# A nanobody against a PemK/MazF family toxin

The surface covered by this nanobody was built from helices, strands and loops, with aromatic and aliphatic side chains lying among charged ones. It belonged to a PemK/MazF family toxin from a type II toxin-antitoxin system of Acidocella.

The target sequence was: MGFKRWDIVRIPYPAGEKPAREHRPALVIVAGEIFKNHGLLWVLMITSVKNRGWPGDIEVGDMMAAGLGVPSVVRTAKMMTVEGREAEVIGALLGAARRQVSEQVFANMGLTGVTGPAG

The starting nanobody was: EVQLVESGGGLVQPGRSLTLSCAASGFTISDYNNGWYRQAPGKQRELVAAILFDLSKYADSVKGRFTISRDNAKNSIYLQMNSLRPEDTALYYCAAITFPTIPLKDYWGQGTQVTVSS

The predicted pose of the binder on its target:
């Protein structure tokens, strides 16, 4: 069972010992070496549009392809590490939302301001 | 062991082209945000080009002349530099920058010199 960037997964939420009261959707952004070596995924949390208002929220668009039951946003400011073994693929992010998420993640990282080690 | 190794720099005349290469070992380059940075003498290091997922970004000063690309099978990124100008003279660094909140470190190469002179 594998995961790809742009998969939408359901994960137990909140994370913890007792059975999850609910599952929440999240967007996979990295599933490469960290998954192969550690079983981990890096994801952005997804929430309903009624909770929107954070800078950088991106509307999902195609809810059916995403496997989502309500209008939702990708919260690009809320990156989490999750266990791949607890994640279940429910759909994928399609269309223009992929570019919008990529643009916002690029902005969030502040790559133009990275100075690296003093030379 | 983990490293980034740049190559392809040199001395060239204005108007010519160079291709810089950056090979990663010890980690998967596509798990990171990848970029080329440059630093001219007496100036701050600046982003030249970046590639994140399928998105490529460029500094205004190089847009239309430089192209960043990534070859996942070779675990490498490239910078094609066309129509080089004297102001492109700088030490060029390859970088793999982690995402915020992830406990991984950034990786930087040692740099490759590009000198554009008549």
């Amino acid at each position: 069972m594998g995961f790809k960037r742009w998969d939408i997964v359901r994960i137990p939420y909140p994370a913890g010992e007792k059975p999850a009261r609910e599952h929440r959707p999240a967007l996979v952004i990295v599933a490469g070496e960290i998954f192969k070596n550690h079983g981990l995924l890096w994801v952005l949390m997804i929430t309903s549009v009624k909770n929107r208002g954070w800078p950088g929220d991106i509307e999902v668009g195609d809810m059916m392809a995403a496997g989502l039951g309500v209008p939702s946003v990708v919260r690009t400011a809320k990156m989490m590490t999750v266990e791949g073994r607890e994640a279940e693929v429910i759909g994928a992010l399609l269309g223009a939302a992929r570019r919008q998420v990529s643009e916002q993640v690029f902005a969030n990282m502040g790559l133009t301001g990275v100075t690296g080690p003093a030379g | 062991e983990v490293q980034l190794v740049e190559s392809g720099g040199g001395l060239v005349q204005p108007g010519r082209s160079l291709t810089l290469s950056c090979a990663a070992s010890g980690f998967t380059i596509s798990d990171y945000n990848n970029g080329w940075y440059r630093q001219a003498p007496g100036k701050q290091r600046e982003l030249v080009a970046a590639i994140l997922f399928d998105l490529s970004k460029y500094a205004d000063s190089v847009k239309g002349r430089f192209t960043i690309s990534r070859d996942n099978a070779k675990n490498s990124i490239y910078l094609q530099m066309n129509s080089l100008r004297p102001e492109d003279t700088a030490l060029y660094y390859c970088a793999a920058i982690t995402f915020p909140t992830i406990p991984l470190k950034d990786y930087w190469g040692q740099g490759t010199q590009v000198t554009v002179s008549s």

Every structure and outcome here came from computation, and none was checked by experiment. Residues were numbered sequentially along each chain, without an antibody numbering scheme. Each mutant was compared with the parent sequence, meaning the best design up to that point.

## CDR1 and CDR2

The first replacement, D31M in CDR1, was computed to be highly unfavorable. The binder's Asp31 had rested against target Val30 and Gly32 and hydrogen-bonded to the backbone of Glu33, despite that residue's nearby negative charge. The mutant could not be placed reliably on the toxin, perhaps because methionine could not supply that bond.

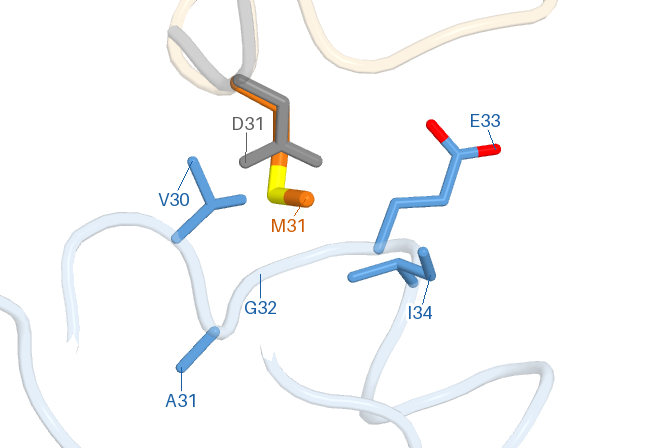
D31M is overlaid on the parent's pose near target Val30, Gly32 and Glu33, with the old side chain gray, the new one orange and target residues blue. The close-ups each come from a single predicted structure, whose polar contacts are dashed; some don't hold up in repeat predictions, and the text doesn't count them.

With F53Y in CDR2, predicted binding was far weaker. The binder's Phe53 had nestled among target Arg5, Trp6, Ile29, Ser102 and Val105. Tyrosine added only a hydroxyl, yet no trustworthy pose emerged, suggesting a pocket with little tolerance for extra size or polarity.

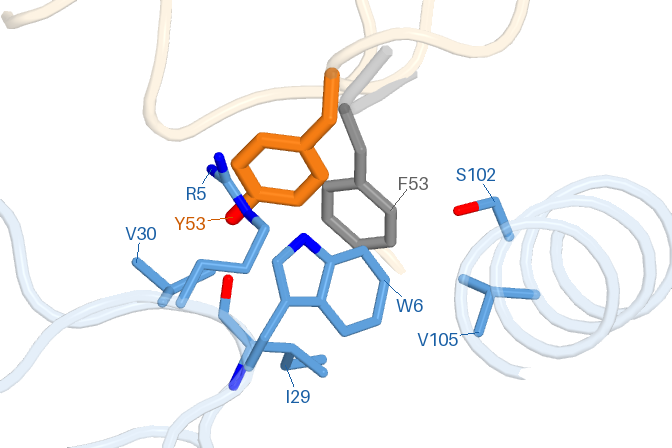
F53Y is superimposed on the parent's pose among target Arg5, Trp6, Ile29, Ser102 and Val105.

K57R, also in CDR2, was expected to hurt. Like lysine, arginine formed a salt bridge with target Glu103 and leaned on Phe106. Elsewhere, the binder's Arg45 lost a hydrogen bond to the backbone of target Pro117, but the local contacts offered no explanation.

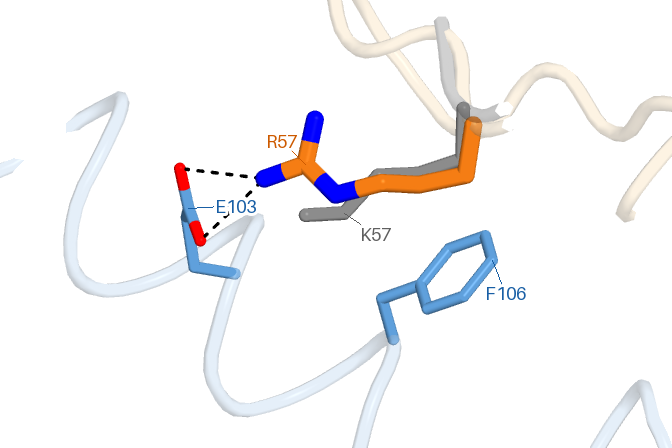
K57R is shown beside target Glu103 and Phe106.

## CDR3 and the target's strands

Predicted binding was weaker for the F99L mutant. In CDR3, Phe99 had spanned a hydrophobic patch of target Ile29, Val30, Trp42, Met79, Val105 and Met109. Leucine reached only Trp42, Met79 and Met109. It was still hydrophobic, but it probably covered this broad patch less well than a flat ring.

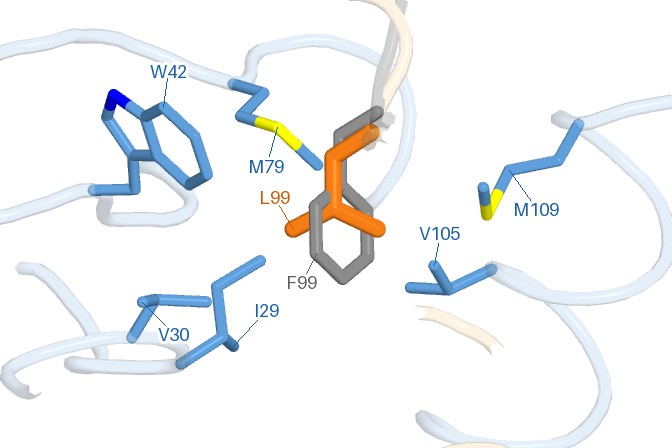
F99L is shown with target Ile29, Val30, Trp42, Met79, Val105 and Met109.

Further along CDR3, P103Y was computed to be favorable. Proline had made no lasting contact with the toxin, whereas tyrosine reached target Leu40 and Thr81. Nearby, binder Thr101 met target Trp42 as binder Ile102 left it, and binder Leu104 gained target Ile34. The benefit may have come from both the added ring and a resettling of the loop. This mutant became the parent sequence.

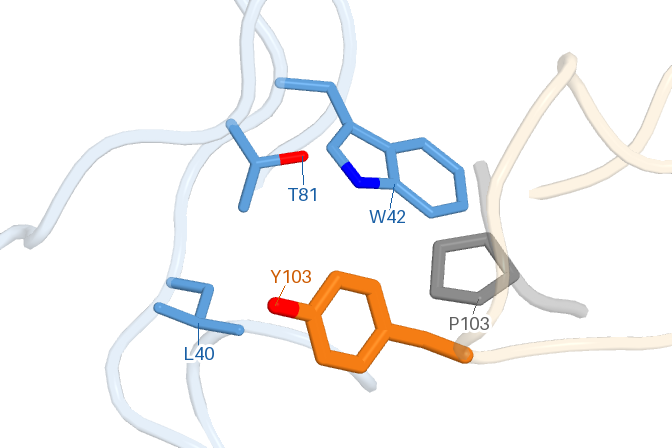
P103Y appears beside target Leu40, Trp42 and Thr81.

## Along the target's C-terminal helix

The CDR2 replacement L55A was expected to help. Alanine kept leucine's contacts with target Ser102 and Glu103, and the differences arose elsewhere. Binder Asp31 gained a salt bridge to target Arg5, and binder Tyr32 a hydrogen bond to target Glu33, although framework Tyr37 lost its bond to the backbone of target Leu111. A smaller side chain may have let the nanobody seat differently. L55A joined P103Y in the parent sequence.

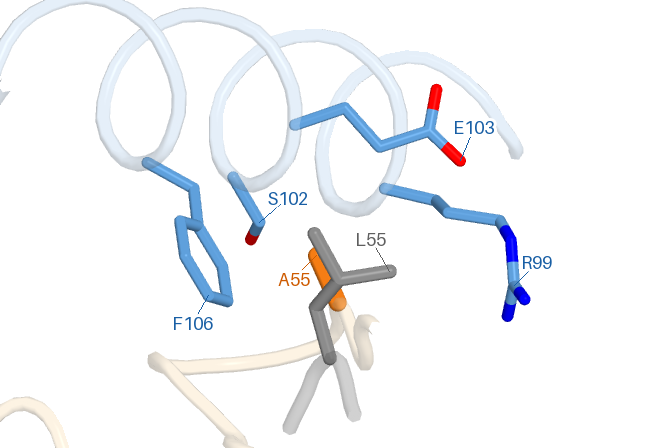
L55A is shown against target Arg99, Ser102, Glu103 and Phe106.

F99L was tried on this new background and was computed to be unfavorable here too. Phenylalanine had touched target Trp42, Met79, Val105 and Met109, while leucine held only Trp42 and Met109. Seeing the coverage shrink in both backgrounds supported the idea that the ring's breadth mattered.

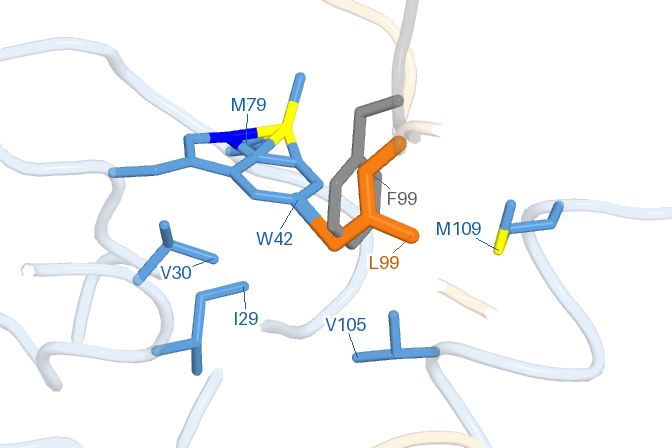
F99L appears among target Ile29, Val30, Trp42, Met79, Val105 and Met109.

## CDR1 beside target Glu33

For Y32N, predicted binding was much weaker. The binder's Tyr32 had hydrogen-bonded to target Glu33, and asparagine found no steady partner. An amide could donate such a bond in principle, but this one was probably too short. Binder Asn33 also came away from target Met109, and binder Tyr103 from target Leu40.

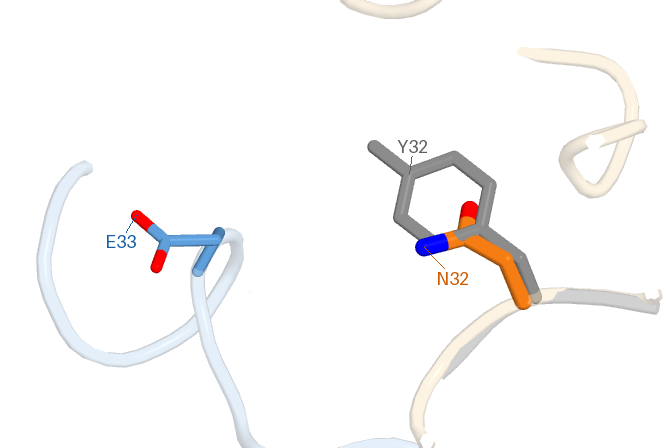
Y32N is shown with target Glu33.

## The middle of CDR3

I102E left predicted binding essentially unchanged. In this background, neither isoleucine nor glutamate at binder position 102 stayed in contact with the toxin, which probably explained why a new charge mattered so little. The parent sequence kept its isoleucine.

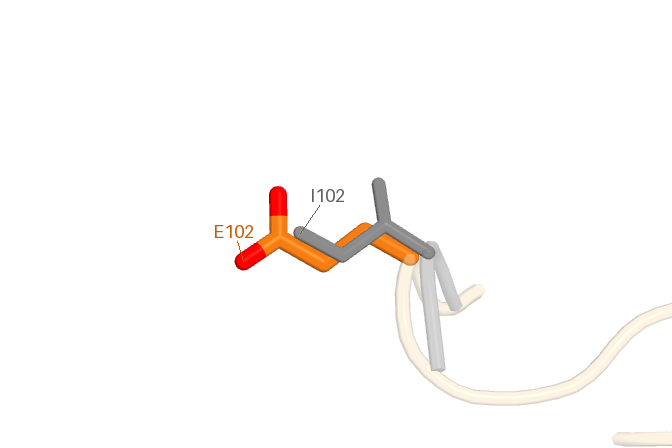
I102E is shown with no target residue near enough to be drawn.

T98P was expected to hurt badly. The binder's Thr98 had only grazed target Trp42 and Met109, and proline still brushed Met109, so direct contact explained little. Proline may instead have distorted the loop by restricting its backbone. Consistent with a wider shift, binder Tyr103 left target Leu40, and binder Asp31 lost its bond to the backbone of target Glu33.

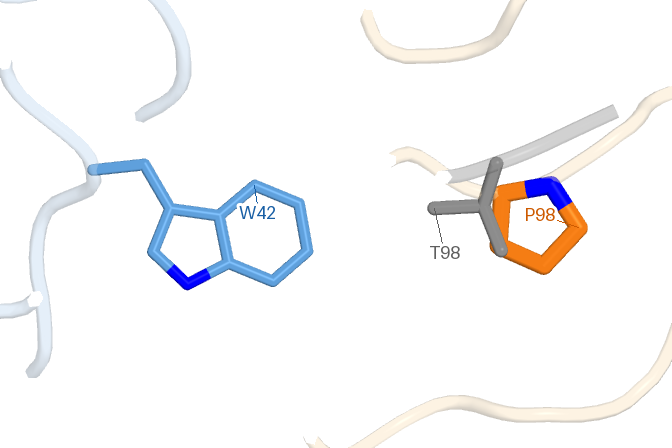
T98P appears next to target Trp42.

The P100M mutant had weaker predicted binding. Binder Pro100 had lacked a persistent contact, and methionine reached target Trp42. However, binder Thr101 lost that same tryptophan, and binder Asn33 lost target Met109. The new contact may simply have displaced an old one, while removing a proline that helped shape the loop.

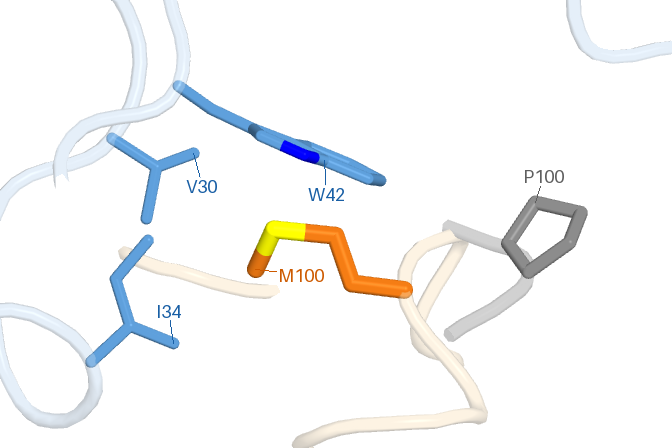
P100M is shown near target Val30, Ile34 and Trp42.

## Back across CDR2 and CDR1

D54L in CDR2 was computed to be strongly unfavorable. Aspartate had lain against target Arg98, with a backbone hydrogen bond to target Ser102. Leucine kept both and added target Trp6 and Arg99, so more contact did not mean a better design. A negative side chain plausibly suited these arginines better than a hydrophobic one.

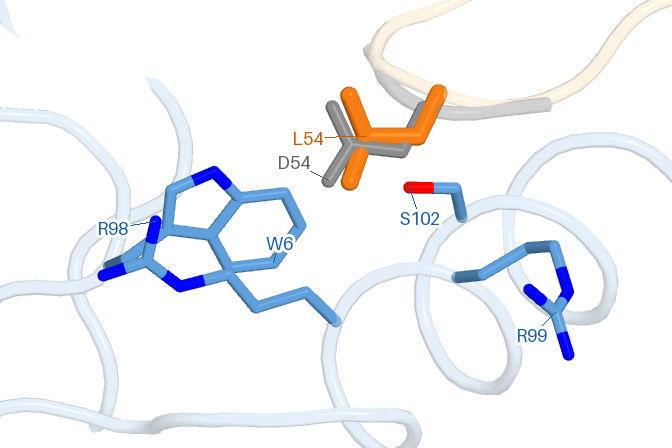
D54L is shown with target Trp6, Arg98, Arg99 and Ser102.

In CDR1, Y32K made predicted binding far weaker. Lysine might have seemed a natural partner for target Glu33, but it settled on nothing, and tyrosine's hydrogen bond was gone. Taken with the asparagine mutant, this suggested that the position needed the reach and rigidity of tyrosine to present its donor.

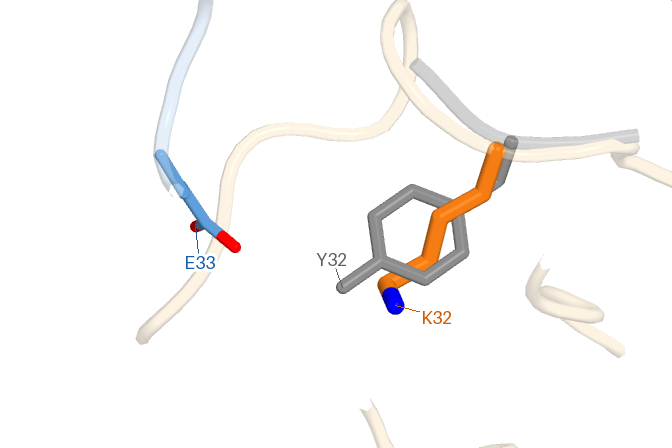
Y32K appears beside target Glu33.

The CDR2 replacement F53R was expected to hurt severely. The parent's ring had been surrounded by target Arg5, Trp6, Ile29, Val30 and Ser102, and the mutant had no dependable placement. Arginine would have brought a positive charge into a largely hydrophobic pocket beside Arg5. Like tyrosine, it was probably too long or too polar.

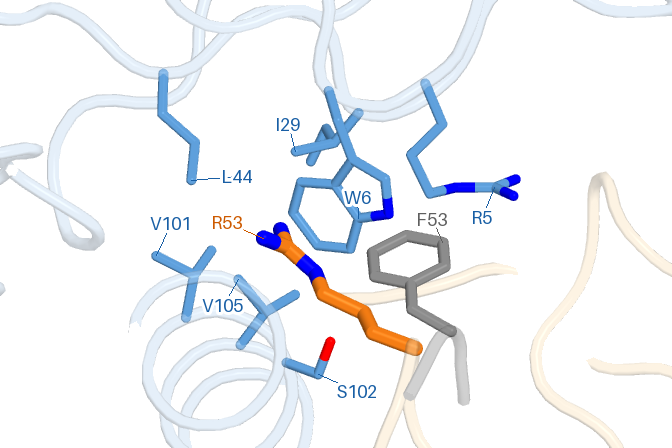
F53R is overlaid on the parent's pose among target Arg5, Trp6, Ile29, Leu44, Val101, Ser102 and Val105.

Next door, D54Y was computed to be very unfavorable. Where aspartate had engaged target Arg98 and Ser102, the tyrosine mutant gave no pose certain enough to read. Both replacements at this position removed a negative charge and added bulk, and either change could have been responsible.

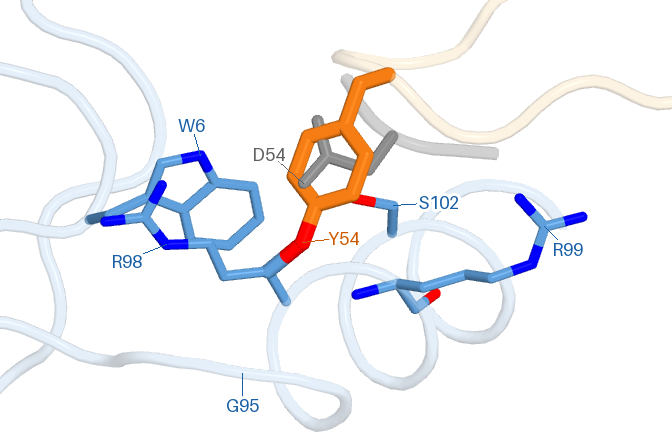
D54Y is shown near target Trp6, Gly95, Arg98, Arg99 and Ser102.

With D31Y in CDR1, predicted binding was much weaker. By now the binder's Asp31 had a salt bridge to target Arg5, along with its contact with Val30 and its hydrogen bond to the Glu33 backbone. Tyrosine gave these up and merely rested on target Gly32, apparently a poor exchange for the polar interactions.

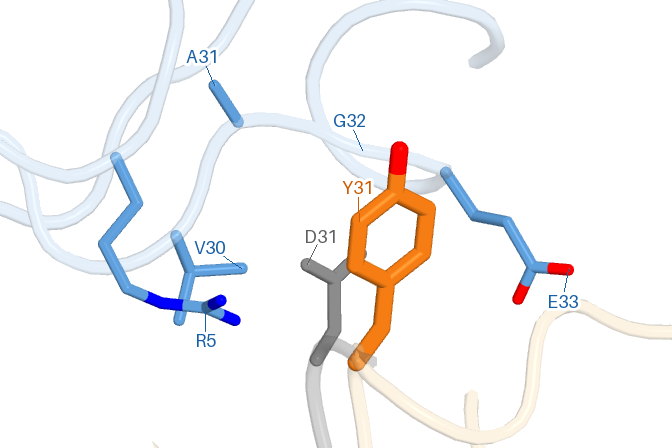
D31Y appears with target Arg5, Val30, Gly32 and Glu33.

## CDR3 and CDR1 around target Glu33 and Ile34

L104I in CDR3 was expected to hurt greatly. Leucine had fitted against target Glu33, Ile34 and Trp42, whereas its isomer maintained no contact at all. The binder's neighboring Tyr103 also parted from target His38 and Leu40. Moving the branch point closer to the backbone may have dislodged this whole stretch of the loop.

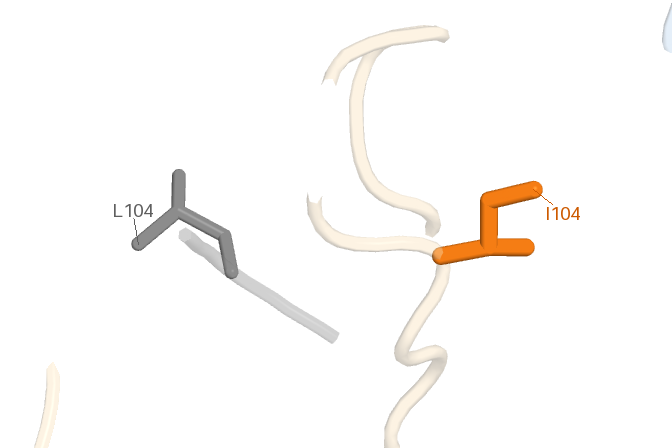
L104I is shown with the old binder laid onto the new pose and no target residue close enough to be drawn.

D31S in CDR1 was computed to be highly unfavorable. Serine only skimmed target Arg5, Val30 and Glu33, without aspartate's salt bridge or hydrogen bond. Binder Thr28 picked up a bond to target Glu33, but binder Tyr32 lost its own. Since small, polar serine fared poorly alongside methionine and tyrosine, the carboxylate itself seemed to be what mattered.

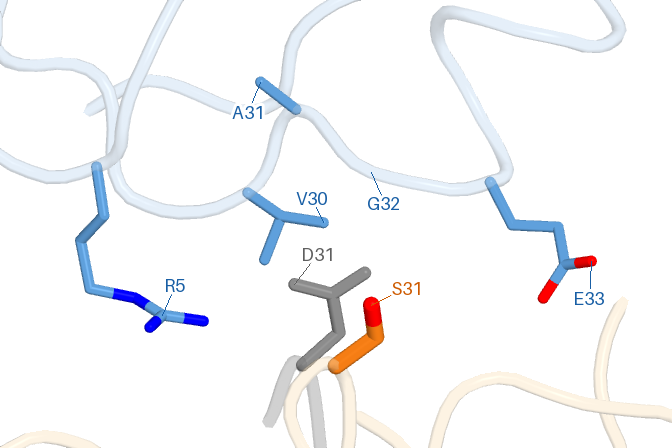
D31S is shown beside target Arg5, Val30, Gly32 and Glu33.

## The whole interface

The best design overall carried P103Y and L55A, and its predicted binding was far stronger than that of the starting nanobody, with a confidently modelled interface.

Its sequence was: EVQLVESGGGLVQPGRSLTLSCAASGFTISDYNNGWYRQAPGKQRELVAAILFDASKYADSVKGRFTISRDNAKNSIYLQMNSLRPEDTALYYCAAITFPTIYLKDYWGQGTQVTVSS

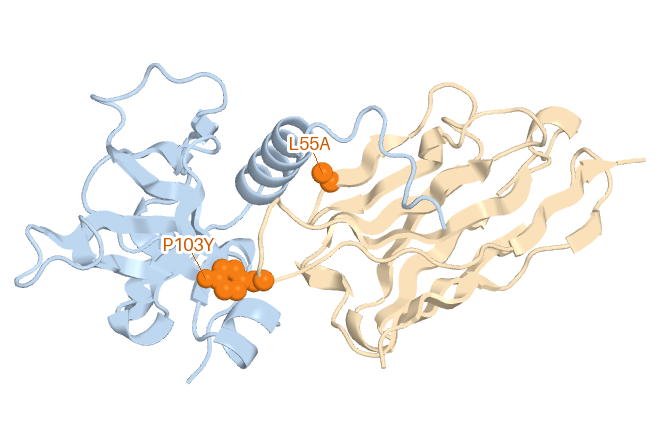
The final complex is shown with the target pale blue, the binder pale orange and the side chains changed by L55A and P103Y as orange spheres.

The predictions favored closely fitted hydrophobic side chains over the target's nonpolar surface. Binder Phe53 occupied the pocket by target Trp6 and Ile29, binder Phe99 covered target Trp42, Met79, Val105 and Met109, and binder Leu104 lay against target Ile34 and Trp42. Tyrosine was preferred to proline at binder position 103, where it ended up against target His38 and Leu40, and alanine to leucine at position 55. Framework Trp108 lay along the target's tail from Val114 to Pro117, though it was never varied.

Around these, the predictions favored particular polar groups on the binder: aspartate at 31 for target Arg5 and the Glu33 backbone, tyrosine at 32 for target Glu33, aspartate at 54 beside target Arg98, and lysine over arginine at 57. Binder position 102 tolerated a negative charge without benefit.

The binder changes they disfavored were larger, more polar groups at 53, a smaller side chain at 99, isoleucine at 104, and the loss of either aspartate or of Tyr32. They also argued against adding proline at 98 or exchanging it for methionine at 100, where the shape of CDR3 probably mattered more than direct contact with the toxin.